User: How can a nanobody grip a surface where exposed hydrocarbon side chains lie among charged groups and open backbone? The target is Protein TusB from Candidatus Erwinia haradaeae.

Target sequence: MLHTISRSPFYCDFPAILRLMSAGDDVLLLEDGVLSAIQGAETLKGLLNIMISLYILKEDLIARGLLIYISPQAQVISYDGFIELKIQHAQQISW

Starting nanobody: EVQLVESGGGVVQPGGSLRLSCVASRIINDDIIFAWYRQTPGNQRDWLATIYPGNYTKYADSVKGRFTVSRDNAKNTVYLQMNSLRPEDTALYYCRDSDSIYWGQGTLVTVSS

Backbone model:
Amino acid sequence: MLHTISRSPFYCDFPAILRLMSAGDDVLLLEDGVLSAIQGAETLKGLLNIMISLYILKEDLIARGLLIYISPQAQVISYDGFIELKIQHAQQISW
Amino acid sequence: EVQLVESGGGVVQPGGSLRLSCVASRIINDDIIFAWYRQTPGNQRDWLATIYPGNYTKYADSVKGRFTVSRDNAKNTVYLQMNSLRPEDTALYYCRDSDSIYWGQGTLVTVSS
């Protein structure tokens, strides 16, 4: 299953979102959701404690000046990678 | 369907060196982010090194000073130069780029006395 998170962790119930994720899910951070993966953030620790694949949209990082501040454990993908990720999943949940 | 093919793995003695190659099936440019990972059986892939636009690089603490990532866009190739190899560097090594979500087969590095 693909979870897309576009809202900042400051404006959503991030712990509740984490509870609905399962091992093997893919998680994509985009728009303001990219703030969840800043190096050292508690939200990042929550995501990395789950056996999920974590992706971040490159274009949204560049637009916010965050590219080098994001944890390297998250997989930064371009718009082309984003399209491939969406194609791979029949079921998707947006947060 | 962008494919990355890892190569250059082999068997080396502790203290030895290897250069891994990652060849892309598409033309690469300076805007593409590349990263190297390694994996031992039963574990998740560990991040090792990333090369960013402008050739800015980052390394995991475990390999910093021993491994160097570089790119040659004319050859569609990214390299991982591995020096001062240790037995704990034994793993299957993978590369990824920011235009794809796929993993290749990897290239095996074995460091043994």

Reply: It has to cover the greasy parts while leaving polar groups with partners or water. In the starting model, CDR1 and CDR2 lie around target Leu67, while CDR3 runs past target Ile77 and Ser78 to a helix. Numbering is sequential along each chain, not by an antibody scheme. All structures and outcomes here are computed predictions, with no binding measured.

User: How does Ile33→Phe with Tyr102→Asn change predicted affinity for the target?

Reply: Probably lowers it greatly. Binder Ile33 in CDR1 rests against target Lys58, Leu67 and Val76, and binder Tyr102 in CDR3 hydrogen-bonds to target Glu84 and Gln88. The variant has no reliable placement, and neither substitution can be blamed alone.

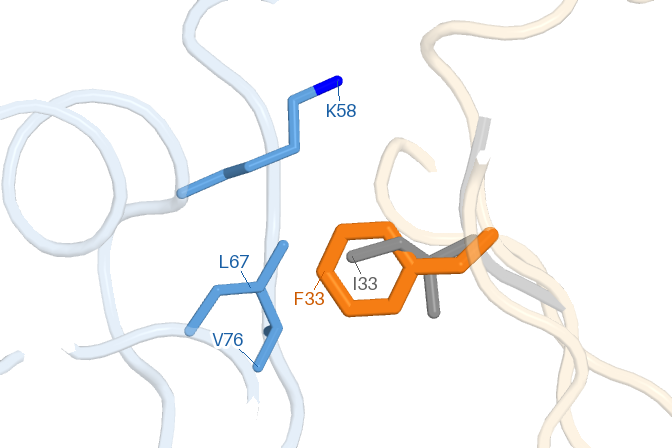
Ile33→Phe laid onto the earlier pose, with the old side chain gray, the new one orange, and target Lys58, Leu67 and Val76 blue. Here and below, any dashes link polar atoms that lie close in one sampled model; the discussion ignores those that don't recur across predictions.

User: After Ile33→Asp, does the nanobody bind more or less avidly?

Reply: Far less avidly, the prediction suggests. No convincing complex emerges, plausibly because a carboxylate is costly to strip of water beside target Leu67 and Val76, even with target Lys58 nearby.

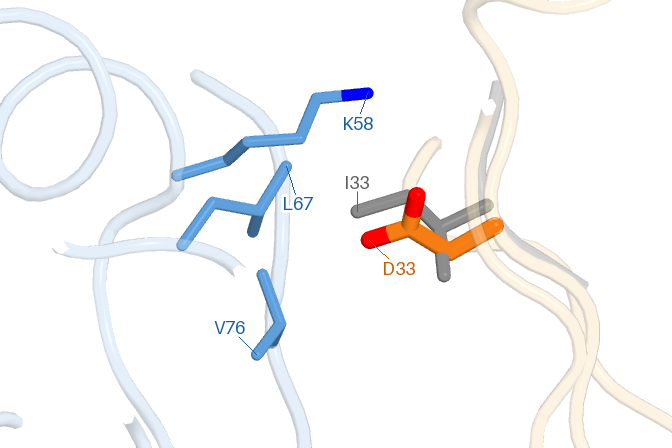
Ile33→Asp with target Lys58, Leu67 and Val76.

User: Is the variant with Arg96→Ser and Ile101→Tyr predicted to bind less well than the running best?

Reply: Yes, weaker binding is predicted. In CDR3, Arg96 hydrogen-bonds to target Gln75, and Ile101 nestles among target Tyr55, Ile77, Gly81, Glu84 and Leu85. Tyrosine may overfill that hollow, but the pose is uncertain and the two effects are entangled.

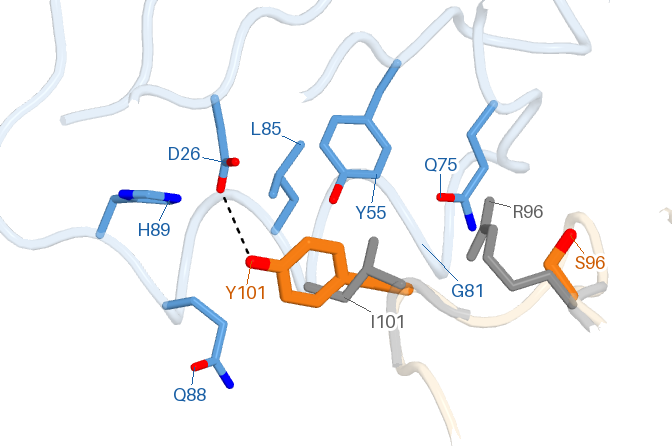
Arg96→Ser and Ile101→Tyr with target Tyr55, Gln75, Gly81 and Leu85.

User: What does Tyr52→Asn do to affinity?

Reply: It is predicted to lower it sharply. This CDR2 tyrosine leans on target Leu67, and without it the binder finds no dependable position. A short amide presumably covers leucine less well than an aromatic ring does.

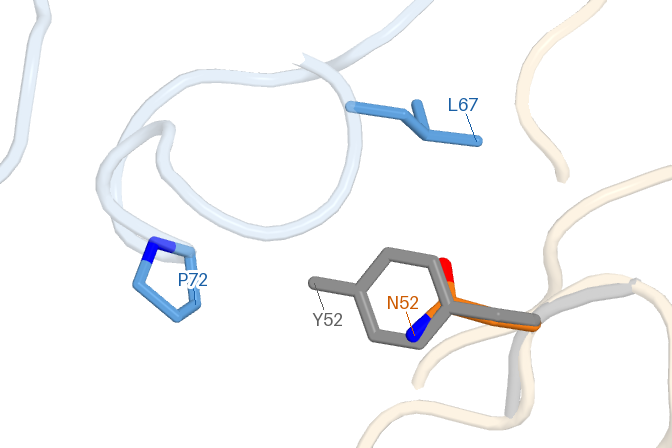
Tyr52→Asn laid onto the earlier pose, with target Leu67 and Pro72.

User: Is binding more or less avid after Arg96→Gly?

Reply: Less avid, by the prediction. Glycine removes the side chain that lies against and hydrogen-bonds to target Gln75, and the pose becomes doubtful. Either that loss or a floppier CDR3 could be responsible.

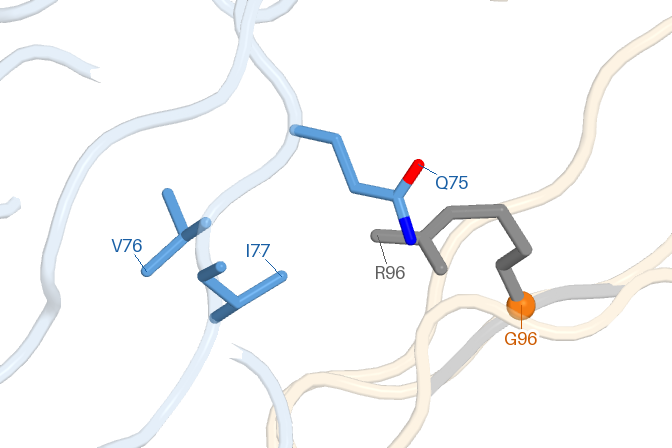
Arg96→Gly with target Gln75, Val76 and Ile77.

User: Is weaker binding expected from Arg96→Glu with Ser100→Thr?

Reply: Yes, weaker binding is expected. The binder's charge beside target Gln75 is reversed, while its Ser100, which only grazes target Ile77 and Gly81, gains a methyl. No trustworthy pose results, so the separate contributions are unclear.

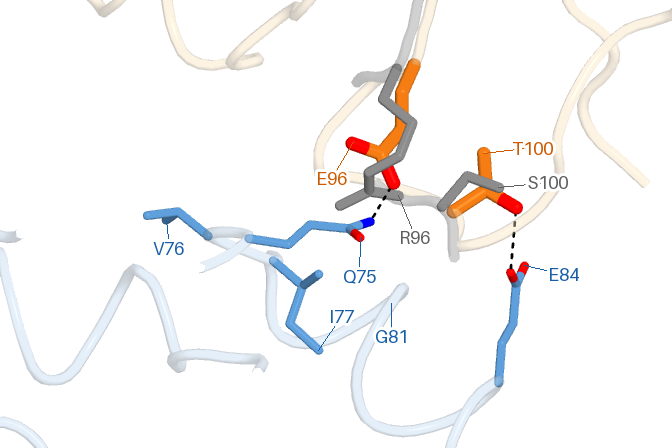
Arg96→Glu and Ser100→Thr with target Gln75, Ile77, Gly81 and Glu84.

User: How does Ile101→Val change predicted affinity?

Reply: Probably leaves it about unchanged. In the model, valine still meets target Tyr55, Ile77, Gly81 and Glu84 but misses Leu85. Its backbone and binder Ser100 gain hydrogen bonds to target Glu84, perhaps offsetting the lost packing. The starting design remains the running best.

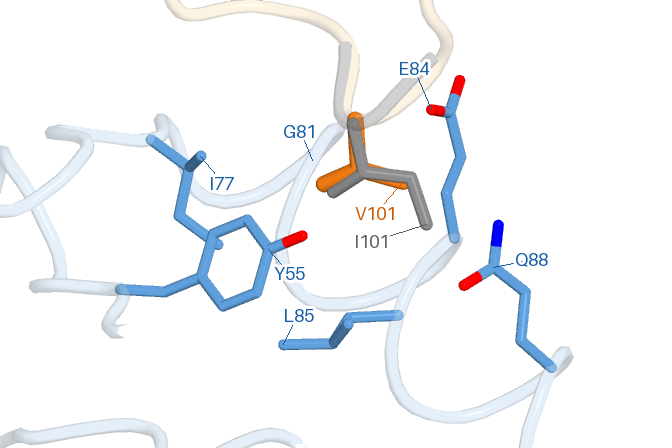
Ile101→Val with target Tyr55, Ile77, Glu84 and Leu85.

User: After Asp99→His with Ile101→Phe, is binding more or less avid?

Reply: Much less avid, according to the model, with no settled pose. Binder Asp99 hydrogen-bonds to target Ser78 but sits near the like charge of target Asp80. Any relief of that repulsion may be outweighed by a disturbed hydrogen bond, a bulky ring at binder position 101, or both.

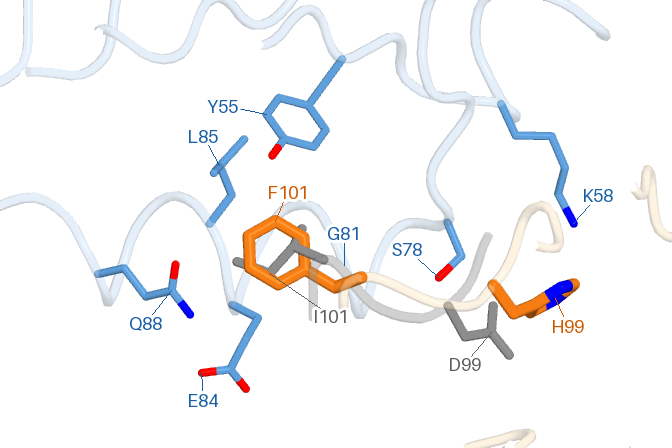
Asp99→His and Ile101→Phe with target Tyr55, Ser78, Gly81 and Leu85.

User: Would the Ser98→Thr variant be expected to bind less well?

Reply: Yes, weaker binding is predicted. This CDR3 residue keeps its contact with target Ile77 and backbone hydrogen bonds with target Ser78, and now touches target Val76. However, binder Asp31 and Ile33 both lose hold of target Lys58, which may cost more than the methyl gains.

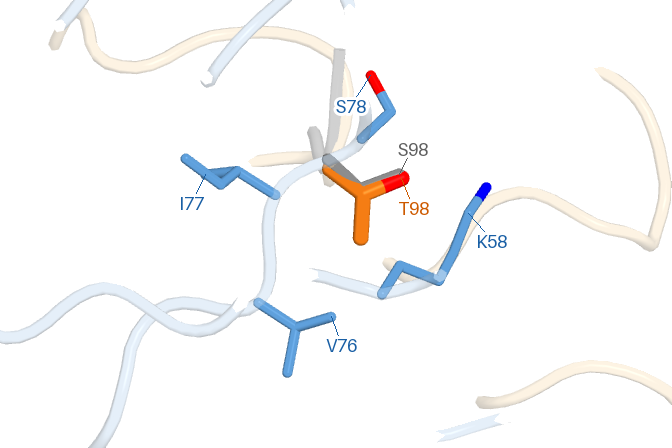
Ser98→Thr with target Lys58, Val76, Ile77 and Ser78.

User: How does Thr50→Tyr affect affinity?

Reply: A large drop is predicted. Thr50 in CDR2 only brushes target Pro72, and the variant cannot be placed with confidence. There may be too little room there for a ring.

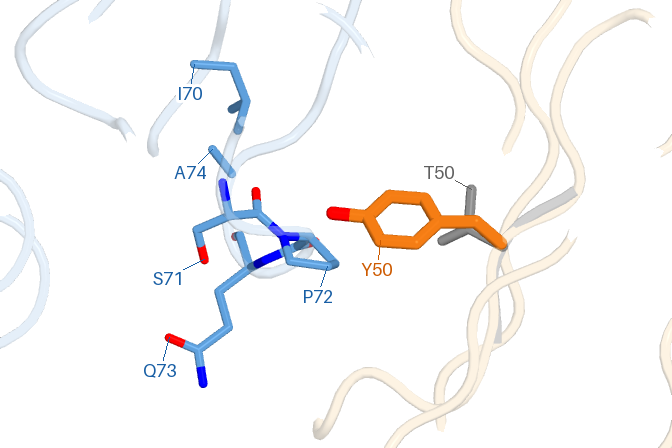
Thr50→Tyr laid onto the earlier pose, with target Ser71, Pro72 and Gln73.

User: After Ile33→Trp, does the binder hold on more or less avidly?

Reply: Far less avidly, it seems from the prediction, which offers no credible pose. The indole is probably too large for the space isoleucine occupies against target Lys58, Leu67 and Val76.

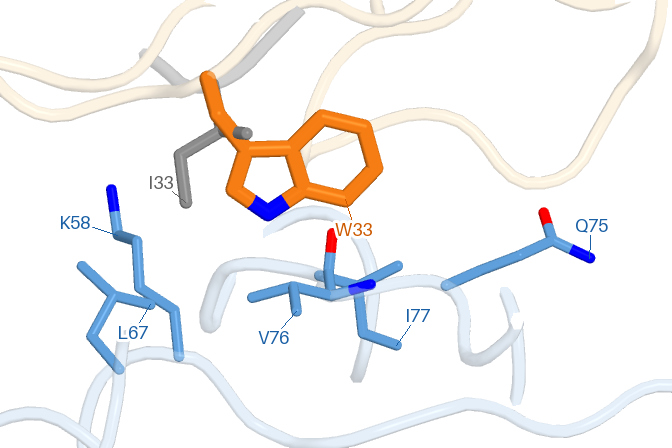
Ile33→Trp laid onto the earlier pose, with target Lys58, Leu67 and Val76.

User: Would Ser98→Asp be expected to weaken binding?

Reply: No; better binding is expected. Aspartate keeps the contacts with target Ile77 and Ser78 and adds a salt bridge to target Lys58, the likely source of the gain. The backbone of binder Asp97 now hydrogen-bonds to target Gln75, while binder Arg96 loses its bond there and binder Ile101 leaves target Gly81. This becomes the running best.

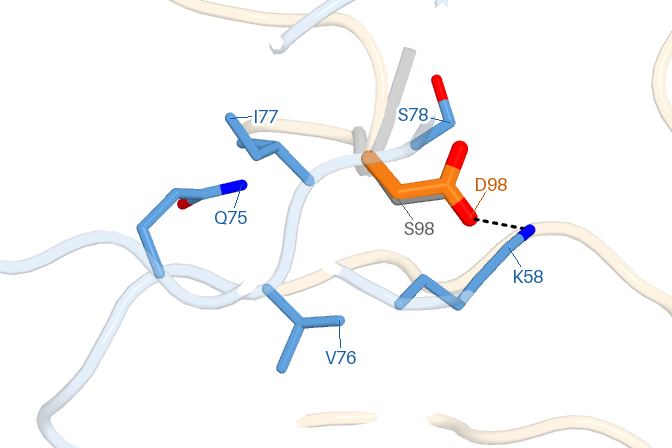
Ser98→Asp with target Lys58, Gln75, Ile77 and Ser78.

User: How does adding Ile33→Val change affinity?

Reply: It is predicted to raise it. Valine keeps touching target Leu67 but gives up target Lys58 and Val76, so the contacts do not explain the gain. A compact aliphatic residue appears to suit this spot. Val33 joins Asp98 in the running best.

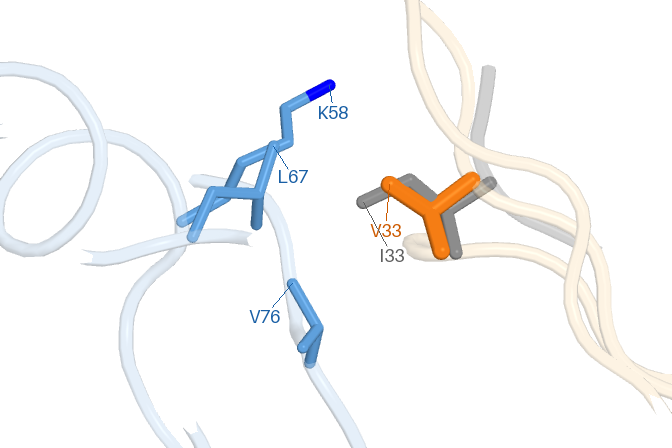
Ile33→Val with target Lys58, Leu67 and Val76.

User: After Asp98→Trp, is binding more or less avid?

Reply: Far less avid, as modelled. Tryptophan reaches target Leu67 and Val76 but gives up aspartate's salt bridge to target Lys58, which binder Asp99 takes over. Meanwhile binder Asp31, Val33 and Gln44 lose contact with target Lys58, Leu67 and Met51, respectively. Fitting the ring into these surroundings seems to disrupt the wider interface.

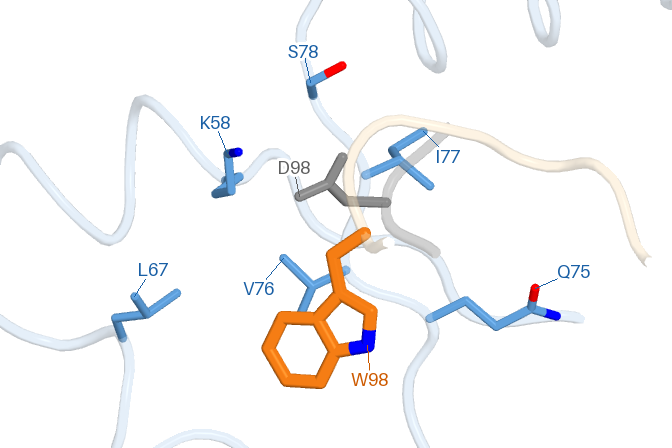
Asp98→Trp with target Lys58, Leu67, Val76 and Ser78.

User: Is the variant with Arg96→Ser and Asp98→Trp predicted to bind less well than the running best?

Reply: No; better binding is predicted, and both substitutions are carried forward. Binder Trp98 lies against target Leu67, Pro72 and Val76, with a backbone hydrogen bond to target Lys58. Binder Ser96 makes no lasting contact, whereas arginine touches target Gln75. Binder Asp31, Gln44 and Asp97 lose contacts, but the framework gains hydrogen bonds: Tyr37 to the backbone of target Pro72, and the Arg45 and Trp47 backbones to target Gln73.

Since tryptophan fares badly with Arg96 present, the smaller serine probably lets the ring and framework settle differently.

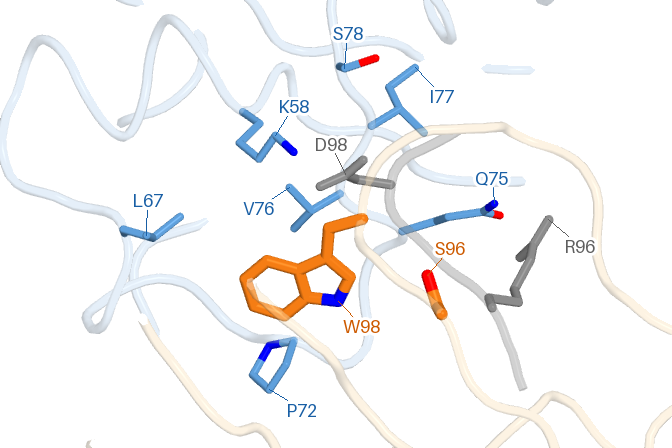
Arg96→Ser and Asp98→Trp with target Lys58, Leu67, Pro72, Gln75 and Val76.

User: How does Trp98→Thr change affinity?

Reply: A steep fall is predicted, and the placement becomes unreliable. Threonine presumably cannot span target Leu67, Pro72 and Val76 as the indole does, so Trp98 stays.

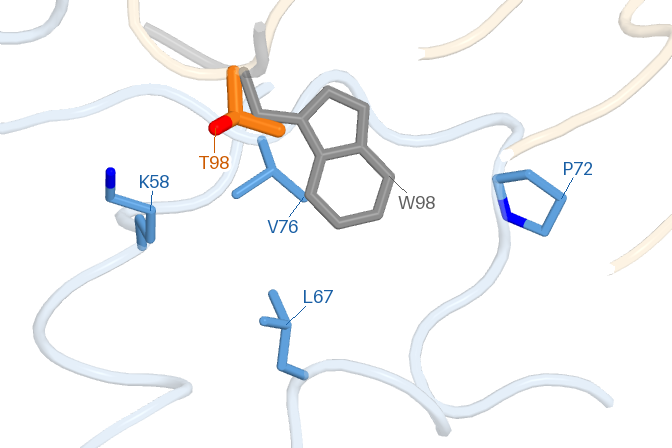
Trp98→Thr with target Lys58, Leu67, Pro72 and Val76.

User: Which design is best overall?

Reply: The one carrying Ile33→Val, Arg96→Ser and Ser98→Trp relative to the start. It is predicted to bind far better than the starting design, with moderate confidence in its interface.

Final sequence: EVQLVESGGGVVQPGGSLRLSCVASRIINDDIVFAWYRQTPGNQRDWLATIYPGNYTKYADSVKGRFTVSRDNAKNTVYLQMNSLRPEDTALYYCSDWDSIYWGQGTLVTVSS

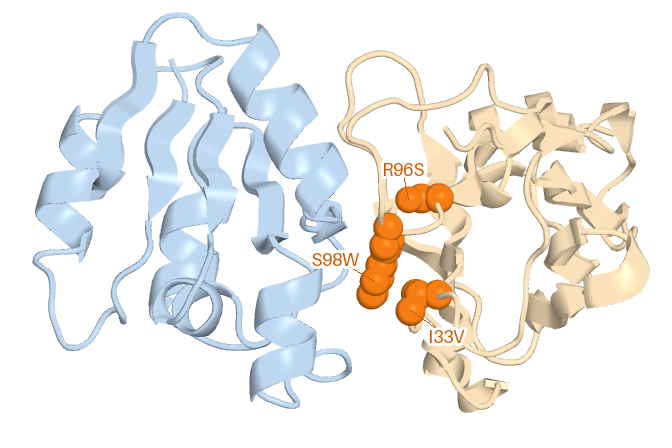
The whole final complex, with the target pale blue, the binder pale orange and side chains that differ from the start as orange spheres.

User: What does this target want from a binder?

Reply: The predictions favor hydrophobic cover for target Leu67, Pro72 and Val76, supplied by binder Trp98 together with a small Ser96. These positions work as a pair: with Arg96 present, Asp98 is preferred, and variants that replace Arg96 without Trp98 fare worse. Nearby, the binder does best with compact Val33 and with aromatic Tyr52 against target Leu67 and Ile68.

Toward the helix, the predictions favor a branched aliphatic residue, isoleucine or valine, at binder position 101 against target Tyr55 and Ile77. Binder Asp99 and Tyr102 hydrogen-bond to target Ser78 and Gln88, respectively, though no variant tests either alone.

They disfavor bulk or negative charge at binder position 33, tyrosine at 50, asparagine at 52 and threonine at 98. Aromatic rings at binder position 101 also look unpromising, though that evidence comes only from paired substitutions.